Interviewer: The target is YafQ, the mRNA-degrading endonuclease of the bacterial YafQ-DinJ toxin-antitoxin module. Two sequences come first.

Target sequence: MLSKAFEKSYQKFTAKNNALKNAIAKALGKLQSDACDPALRTHKLSGKLAAYLACSCGYDCRIIFVIDKDLTNPDLEIILLLDIGTHDDLY

Starting binder, 90 residues: MRSYEASPSGGRFSLIARGKGGAFVIYRSKNPEVLAEAALKFLIENNFSKEEIEEIGDEITSEMAKYSPEDAAKFEKRFKELLKEYEASQ

Designer: Every binding verdict here rests on computed interface scores and modelled structures, not on laboratory measurements.

Interviewer: Round one makes two substitutions in the binder: glutamate 5 to lysine and phenylalanine 24 to leucine. True or false: together they are predicted to impair recognition of the target?

Designer: Glu5, on the first strand, makes a backbone hydrogen bond to the target's Gln32. Phe24, on the third, packs against target Phe6 and Leu81 and pairs backbone to backbone with Leu81. The answer is false: recognition is predicted to improve, and this pair becomes the baseline. Leu24 keeps all of Phe24's contacts, while Lys5 only grazes Gln32 and binder Ser14 loses its own backbone bond there. The contacts don't explain the gain, and it can't be divided between the two changes.

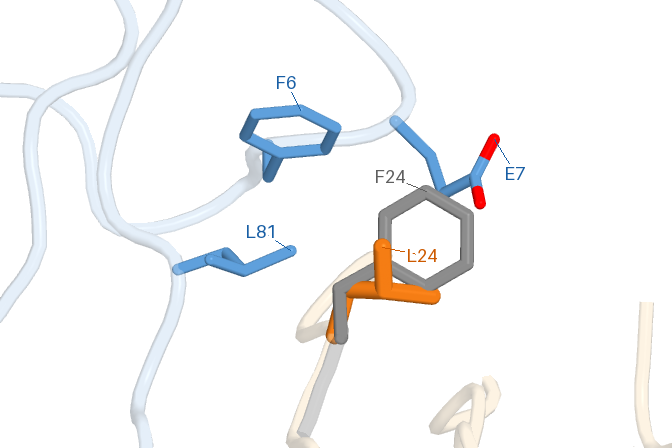
Phenylalanine 24 to leucine, with the old side chain in gray, the new one in orange and the target's Phe6, Glu7 and Leu81 in blue. Each close-up shows one of several predicted models, with close polar atoms joined by dashes; a bond that most other predictions lack is treated as absent in the text.

Interviewer: Round two changes glycine 21 to methionine, glycine 22 to lysine and leucine 24 to isoleucine. Is this variant predicted to be a stronger binder than the baseline, or a weaker one?

Designer: Gly21 sits in a loop without steady contact. Gly22 pairs through its backbone with the target's Glu7, and Leu24 covers Phe6 and Leu81. The prediction is a much weaker binder, so the baseline stays. The model no longer places the binder reliably, so no new contacts can be read. Putting bulk where two glycines were may disturb this edge, but the three changes can't be separated.

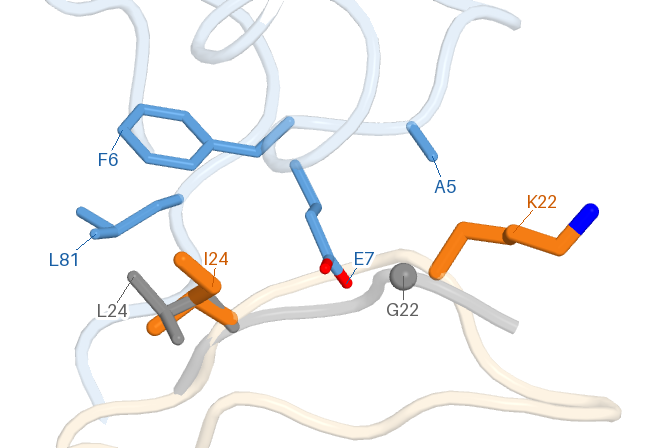
Leucine 24 to isoleucine and glycine 22 to lysine, near the target's Ala5, Phe6, Glu7 and Leu81.

Interviewer: Round three moves to the second helix: isoleucine 56 to valine and lysine 66 to glutamate. Is the interaction with the target likely to be reinforced?

Designer: Neither original residue has a steady target contact. The interaction is predicted to be left about as it is, and the baseline is kept. Val56 and Glu66 don't touch the target either, which probably explains why little changes, even with a reversed charge at 66.

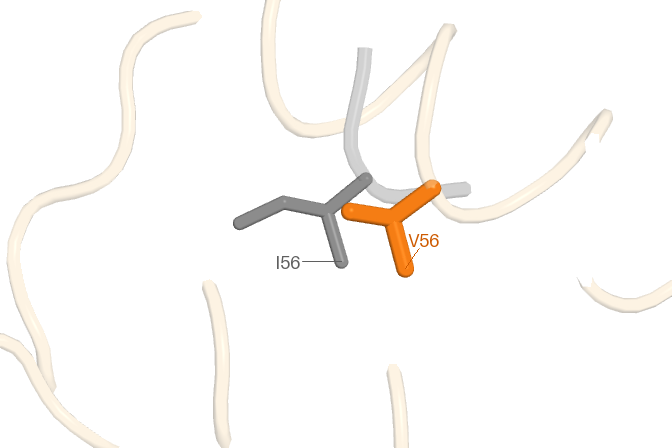
Isoleucine 56 to valine, with no target residue close enough to be drawn.

Interviewer: Round four has three substitutions: serine 7 to glycine, arginine 18 to leucine and alanine 23 to asparagine. Is the result predicted to be a stronger or a weaker candidate?

Designer: Ser7 has no steady contact. Arg18, on the second strand, forms a salt bridge with the target's Glu7, and Ala23 just reaches target Lys4. The prediction is a stronger candidate, and it becomes the baseline. Leu18 gives up the charge pair but still lies against Glu7, Asn23 now packs against Lys4, and binder Ile26 gains contact with Leu81. That added packing may outweigh the lost salt bridge, though no single change can claim the gain.

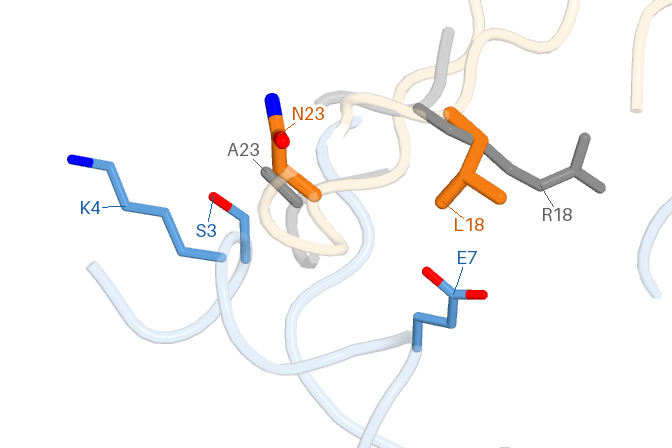
Alanine 23 to asparagine and arginine 18 to leucine, beside the target's Ser3, Lys4 and Glu7.

Interviewer: Round five turns to the third strand: tyrosine 27 to alanine and arginine 28 to isoleucine. Where is this variant predicted to land relative to the baseline?

Designer: Tyr27 covers the target's Leu76 and Ile78. Arg28 has a salt bridge with Glu77, a side-chain hydrogen bond to the backbone of Ser33, and backbone pairing with Glu77. The variant is predicted to land far below, so the baseline stands. Ala27 makes only slight contact. Ile28 keeps the backbone pairing but loses the salt bridge and the side-chain hydrogen bond. The likely reason is the joint loss of aromatic surface and positive charge.

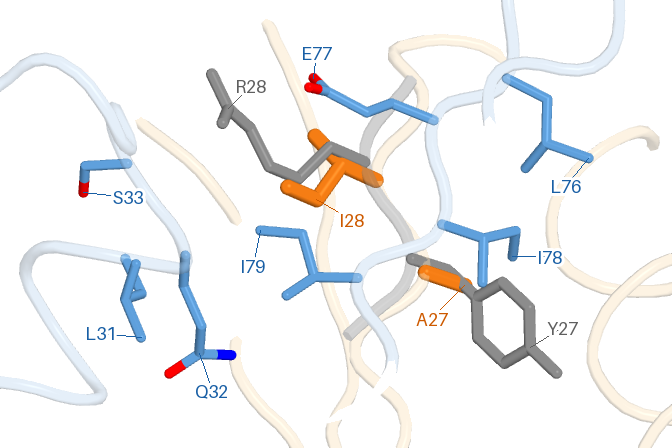
Arginine 28 to isoleucine and tyrosine 27 to alanine, among target residues including Gln32, Leu76, Glu77 and Ile78.

Interviewer: Round six is a single substitution, isoleucine 16 to arginine. True or false: it is predicted to impair recognition?

Designer: Ile16, on the second strand, lies against the target's Gln32. False: recognition is predicted to improve, and Arg16 joins the baseline. It hydrogen-bonds to Gln32 and packs against target Leu28. Binder Met1 also settles on Tyr10 and Leu28, and Lys5 regains a backbone bond to Gln32, while Asn23 loses its packing on Lys4. Arginine is probably favored because it is both polar and long enough to serve Gln32 and Leu28 together.

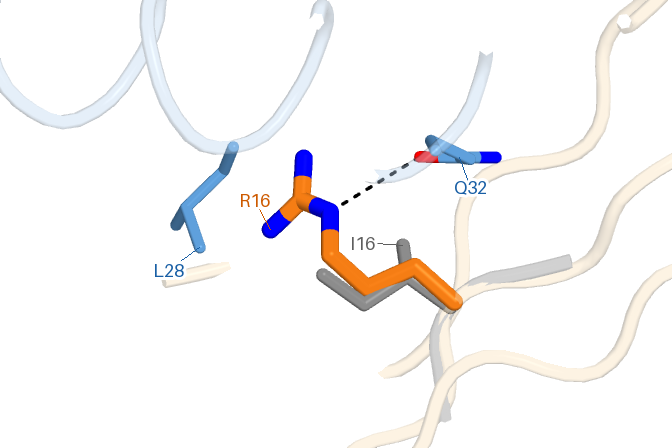
Isoleucine 16 to arginine, facing the target's Leu28 and Gln32.

Interviewer: Round seven combines leucine 24 to tyrosine, valine 25 to isoleucine and serine 29 to valine. Is this variant predicted to bind more strongly than the baseline, or more weakly?

Designer: Leu24 sits on the target's Phe6 and Leu81, Val25 on Leu80, and the side chain of Ser29 hydrogen-bonds to the backbone of Asp75. The prediction is much weaker binding, and the baseline is unchanged. Tyr24 and Ile25 keep their predecessors' contacts. Val29 touches Asp75 and Leu76 but can't replace serine's hydrogen bond. Binder Arg12 also loses its salt bridge with Glu77, and Ile26 its hold on Leu81. The added bulk may be shifting neighbors, though the three effects remain tangled.

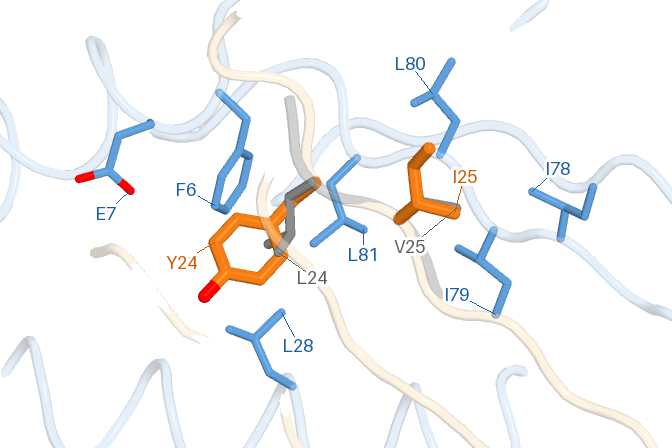
Leucine 24 to tyrosine and valine 25 to isoleucine, near target residues including Phe6, Leu80 and Leu81.

Interviewer: Round eight pairs proline 8 to leucine, on the first strand, with glutamate 70 to lysine, on the third helix. Is the interaction likely to be reinforced?

Designer: Pro8 comes only marginally near the target's Ser33, and Glu70 has no steady contact. Yes, it is predicted to be reinforced, and both changes enter the baseline. Yet neither Leu8 nor Lys70 holds the target, and nearby binder residues lose bonds: Ser9 to the backbone of Gln32, Arg12 to Glu77. The contacts don't account for this gain.

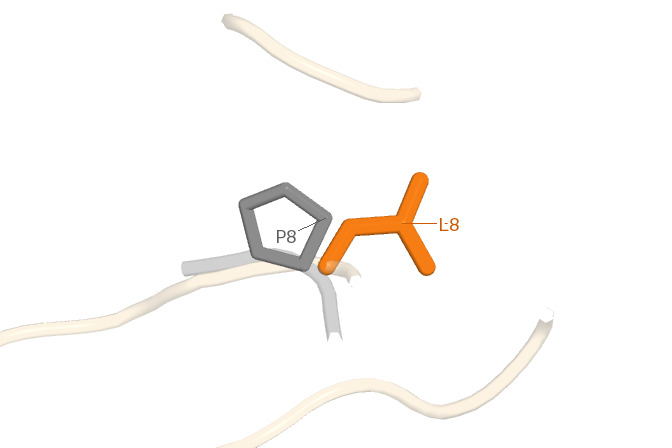
Proline 8 to leucine, with no target residue close enough to be drawn.

Interviewer: Round nine is valine 25 to proline, in the middle of the third strand. Is it predicted to be a stronger or a weaker candidate?

Designer: Val25 rests on the target's Leu80. The variant is predicted to be a far weaker candidate, so valine stays in the baseline. Pro25 still reaches Leu80, but binder Met1 comes away from Phe6 and Tyr10, and Leu18 from Glu7. Proline generally fits poorly inside a strand, so the likely fault is in the backbone rather than in the contact itself.

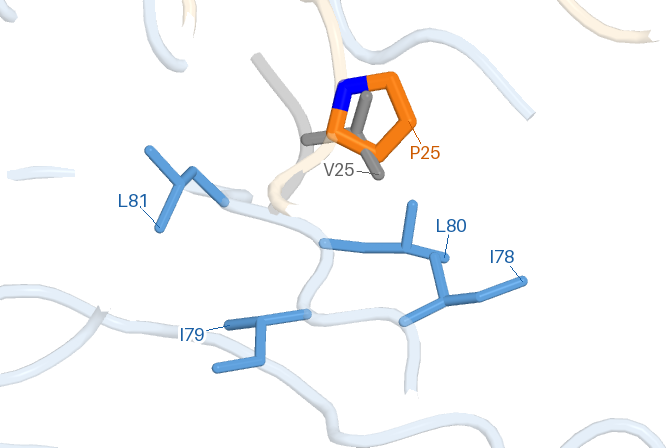
Valine 25 to proline, near the target's Ile78, Ile79, Leu80 and Leu81.

Interviewer: Round ten is leucine 18 to tyrosine. Where is it predicted to land relative to the baseline?

Designer: Leu18 lies against the target's Glu7. The tyrosine variant is predicted to land far below, and the baseline holds. Tyr18 finds no steady contact, Gly22 loses its backbone pairing with Glu7, and Met1 leaves Phe6. The larger ring is probably too bulky for this spot.

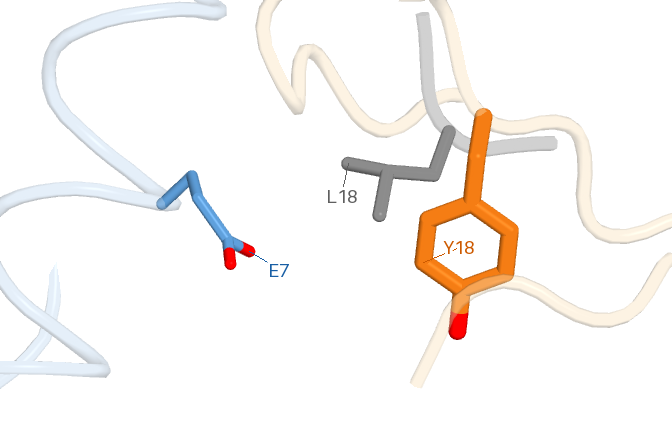
Leucine 18 to tyrosine, beside the target's Glu7.

Interviewer: Round eleven changes arginine 16 to histidine and tyrosine 27 to phenylalanine. True or false: recognition is predicted to be impaired?

Designer: Arg16 hydrogen-bonds to the target's Gln32, and Tyr27 covers Leu76 and Ile78. True, and severely so by the prediction; the baseline remains. His16 keeps the hydrogen bond and adds packing on Gln32, and Phe27 keeps both of tyrosine's contacts. Lys5, however, loses its backbone bond to Gln32. Histidine's shorter reach may matter, but so may the missing tyrosine hydroxyl, and this round can't separate them.

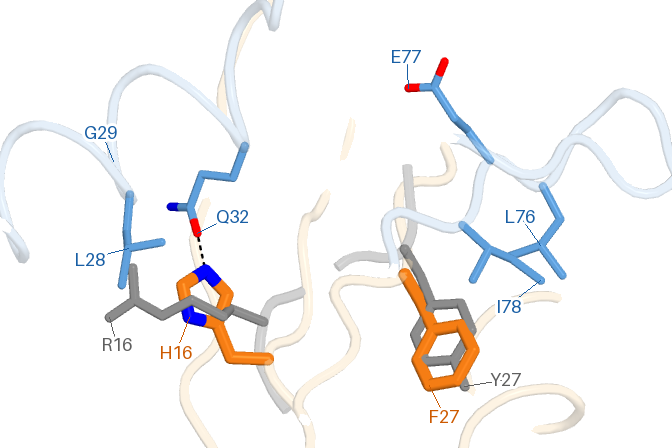
Tyrosine 27 to phenylalanine and arginine 16 to histidine, near target residues including Gln32, Leu76 and Ile78.

Interviewer: Round twelve is arginine 16 to asparagine with lysine 30 to leucine. Is that predicted to be a stronger binder than the baseline, or a weaker one?

Designer: Arg16 has its hydrogen bond to the target's Gln32, and Lys30, in a loop, comes only loosely near Asp75. The prediction is a much weaker binder, so neither change is kept. Asn16 still bonds to Gln32, and Leu30 is as loosely placed as lysine was. Lys5 loses its backbone bond to Gln32, and Val25 its packing on Leu80. Both changes remove a positive charge, which may contribute.

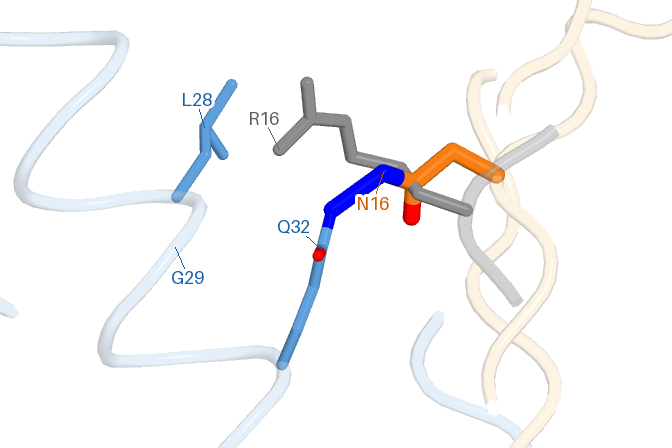
Arginine 16 to asparagine, near the target's Leu28, Gly29 and Gln32.

Interviewer: Round thirteen is leucine 24 to phenylalanine, alone. Is the interaction likely to be reinforced?

Designer: Leu24 packs on the target's Phe6 and Leu81 and pairs with Leu81 through the backbone. No, it is predicted to be badly undermined, and leucine stays. Phe24 keeps those contacts and even adds Leu28. But Met1 loses Phe6, Val25 loses Leu80 and Ile26 loses Leu81. The larger ring probably gains its contact at its neighbors' expense.

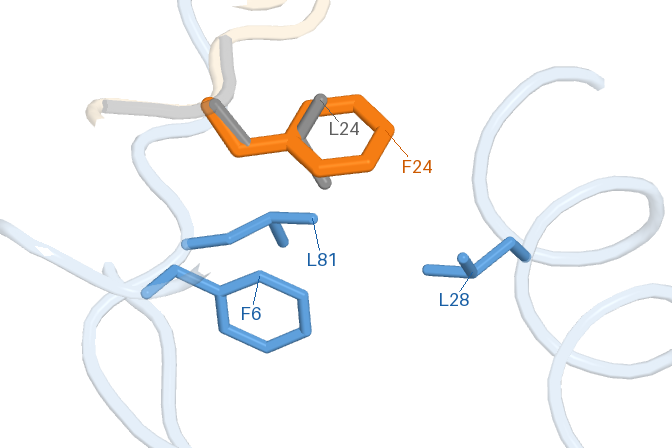
Leucine 24 to phenylalanine, against the target's Phe6, Leu28 and Leu81.

Interviewer: Round fourteen brings in two aromatics: isoleucine 26 to phenylalanine and alanine 38 to tyrosine. Is this predicted to be a stronger or a weaker candidate?

Designer: Ile26 nestles among the target's Leu31, Gln32, Ile79 and Leu81 and pairs with Ile79 through the backbone. Ala38, on the first helix, touches Leu76. Neither: the variant is predicted to be about equivalent, and the baseline is retained. Phe26 keeps everything and adds Leu28. Tyr38 adds Ile78 and a hydrogen bond to Asp70, while Val34 loses Asp75. Extra contact brings no predicted benefit here, perhaps because gains and losses offset each other.

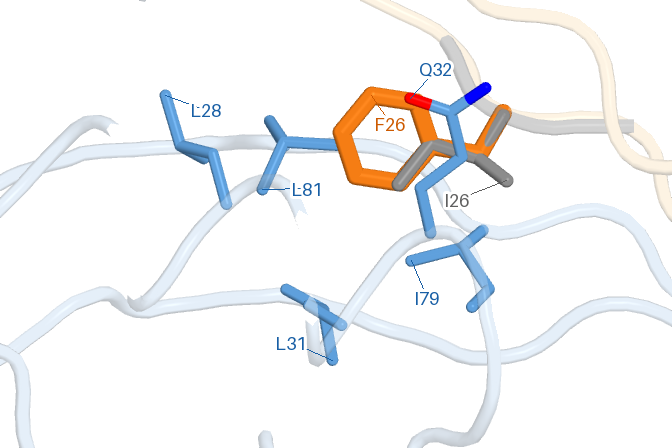
Isoleucine 26 to phenylalanine, among the target's Leu28, Leu31, Gln32, Ile79 and Leu81.

Interviewer: Round fifteen is tyrosine 4 to phenylalanine, on the first strand. Where is it predicted to land?

Designer: Tyr4 has no steady contact with the target. The variant is predicted to land above the baseline and replaces it. Phe4 doesn't touch the target either, so the contacts can't explain the gain. Losing a hydroxyl may suit the binder's own packing, but that is only a guess.

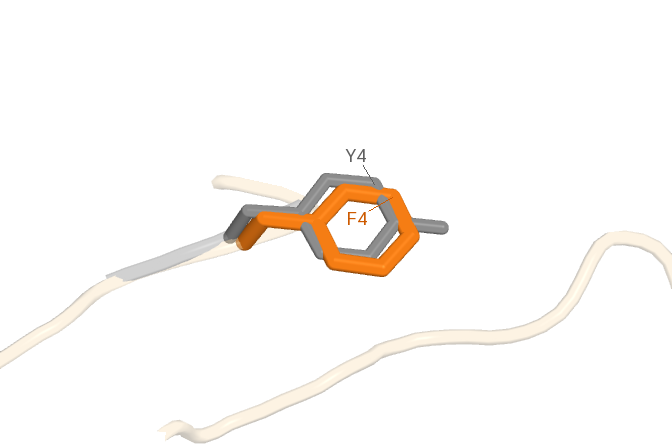
Tyrosine 4 to phenylalanine, with no target residue close enough to be drawn.

Interviewer: Round sixteen is leucine 18 to asparagine. True or false: recognition is predicted to be impaired?

Designer: Leu18 packs against the target's Glu7. True: recognition is predicted to be greatly impaired, and leucine is kept. Asn18 does form a hydrogen bond to Glu7, but Met1 loses Leu28, Ile26 loses Leu81 and Val34 loses Asp75. The polar bond apparently doesn't make up for leucine's greasy bulk.

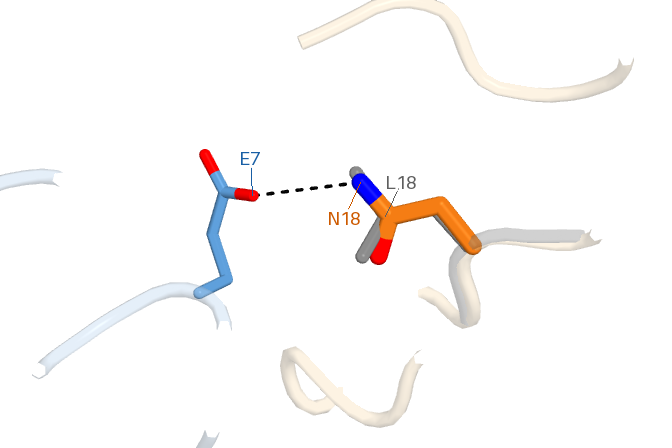
Leucine 18 to asparagine, beside the target's Glu7.

Interviewer: Round seventeen combines leucine 18 to valine, glycine 19 to serine and arginine 28 to aspartate. Is this variant predicted to bind more strongly than the baseline, or more weakly?

Designer: Leu18 rests on the target's Glu7, and Gly19 barely meets it. Arg28 has its salt bridge with Glu77 and side-chain hydrogen bonds to the backbone of Gln32 and Ser33. The prediction is much weaker binding, and the baseline stands. Val18 and Ser19 hold nothing steadily. Asp28 keeps only the backbone pairing and brings a negative charge close to negative Glu77. That repulsion is a likely contributor, though all three changes came together.

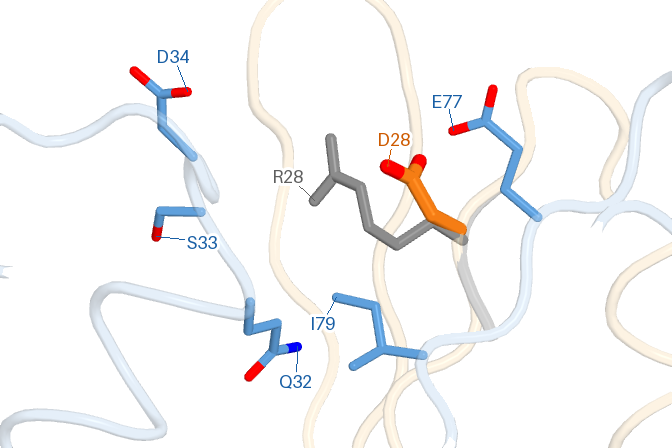
Arginine 28 to aspartate, near target residues including Gln32, Ser33 and Glu77.

Interviewer: Round eighteen is arginine 16 to asparagine with asparagine 23 to leucine. Is the interaction likely to be reinforced?

Designer: Arg16 packs on the target's Leu28 and hydrogen-bonds to Gln32, while Asn23 lightly brushes Leu2, Ser3 and Lys4. No, it is predicted to be strongly undermined, so both residues stay. Asn16 keeps Gln32 but no longer reaches Leu28, and Leu23 makes only slight contacts. Met1 also loses Leu28, and Lys5 its backbone bond to Gln32. Asparagine is probably too short to do arginine's double job, though Leu23 may share the blame.

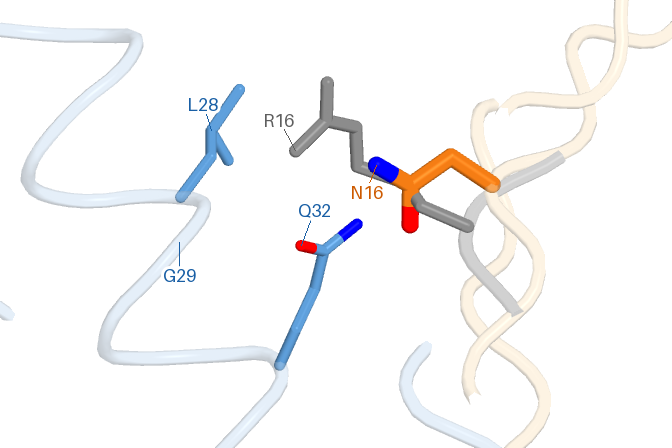
Arginine 16 to asparagine, near the target's Leu28, Gly29 and Gln32.

Interviewer: Round nineteen is valine 34 to threonine, on the first helix. Is it predicted to be a stronger or a weaker candidate?

Designer: Val34 packs against the target's Asn73, Asp75 and Leu76. Neither: it is predicted to be about equivalent, and valine stays. Thr34 keeps Leu76 and hydrogen-bonds to Asn73, but loses Asp75. The two side chains are similar in size, so one modest contact probably replaces another.

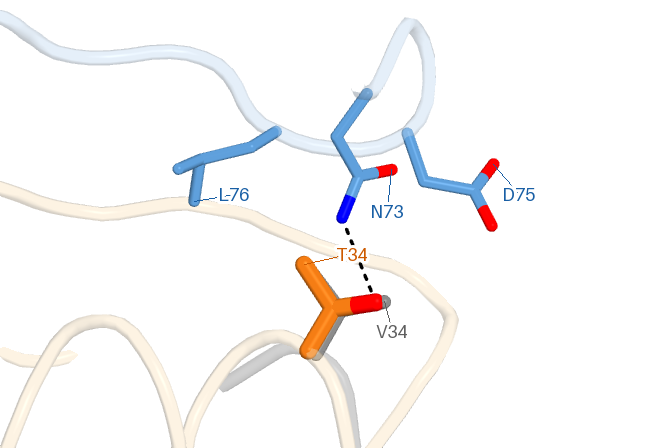
Valine 34 to threonine, near the target's Asn73, Asp75 and Leu76.

Interviewer: So which design finishes as the best?

Designer: The one set by tyrosine 4 to phenylalanine. It is predicted to be far better than the start, and it carries nine substitutions.

Final binder: MRSFKAGLSGGRFSLRALGKGGNLVIYRSKNPEVLAEAALKFLIENNFSKEEIEEIGDEITSEMAKYSPKDAAKFEKRFKELLKEYEASQ

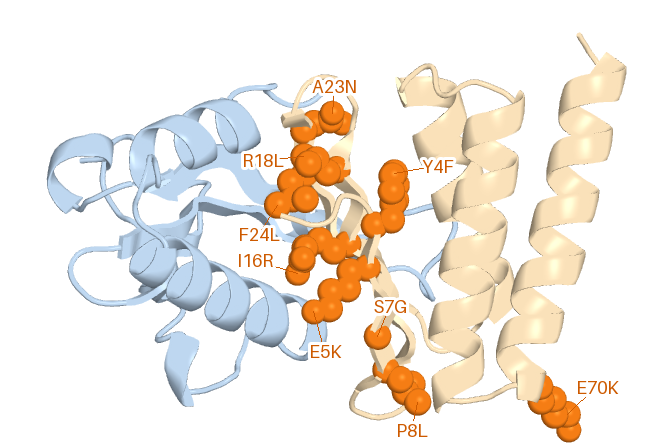
The whole final complex, with the target in pale blue, the binder in pale orange and the side chains that differ from the start as orange spheres.

Interviewer: What does this target want from a binder?

Designer: The predictions favor a third strand that pairs with the target's own strand from Glu77 to Leu81. Position 24 wants leucine: phenylalanine alone is predicted to be far worse, and isoleucine and tyrosine fail in company. Position 25 wants a strand-friendly residue such as valine, never proline. Position 26 wants a hydrophobic one. At 28, a positive charge suits Glu77; isoleucine and aspartate both fail there, though never tested alone. Keeping Tyr27 and Ser29 looks prudent on similarly shared evidence.

On the second strand, position 16 favors arginine, long and polar, over isoleucine; histidine and asparagine fare badly, but only alongside other changes. Position 18 favors leucine against Glu7. Tyrosine and asparagine each fail alone, and valine fails in company.

The first helix looks more forgiving: threonine for Val34 costs little, and tyrosine at 38 is tolerated alongside Phe26. What to avoid is bulk near the paired glycines, negative charge facing Glu77, and trust in contact alone. Several variants keep or gain contacts and are still predicted to be worse, while changes at positions 4, 8 and 70, which hold nothing on the target, come with predicted gains.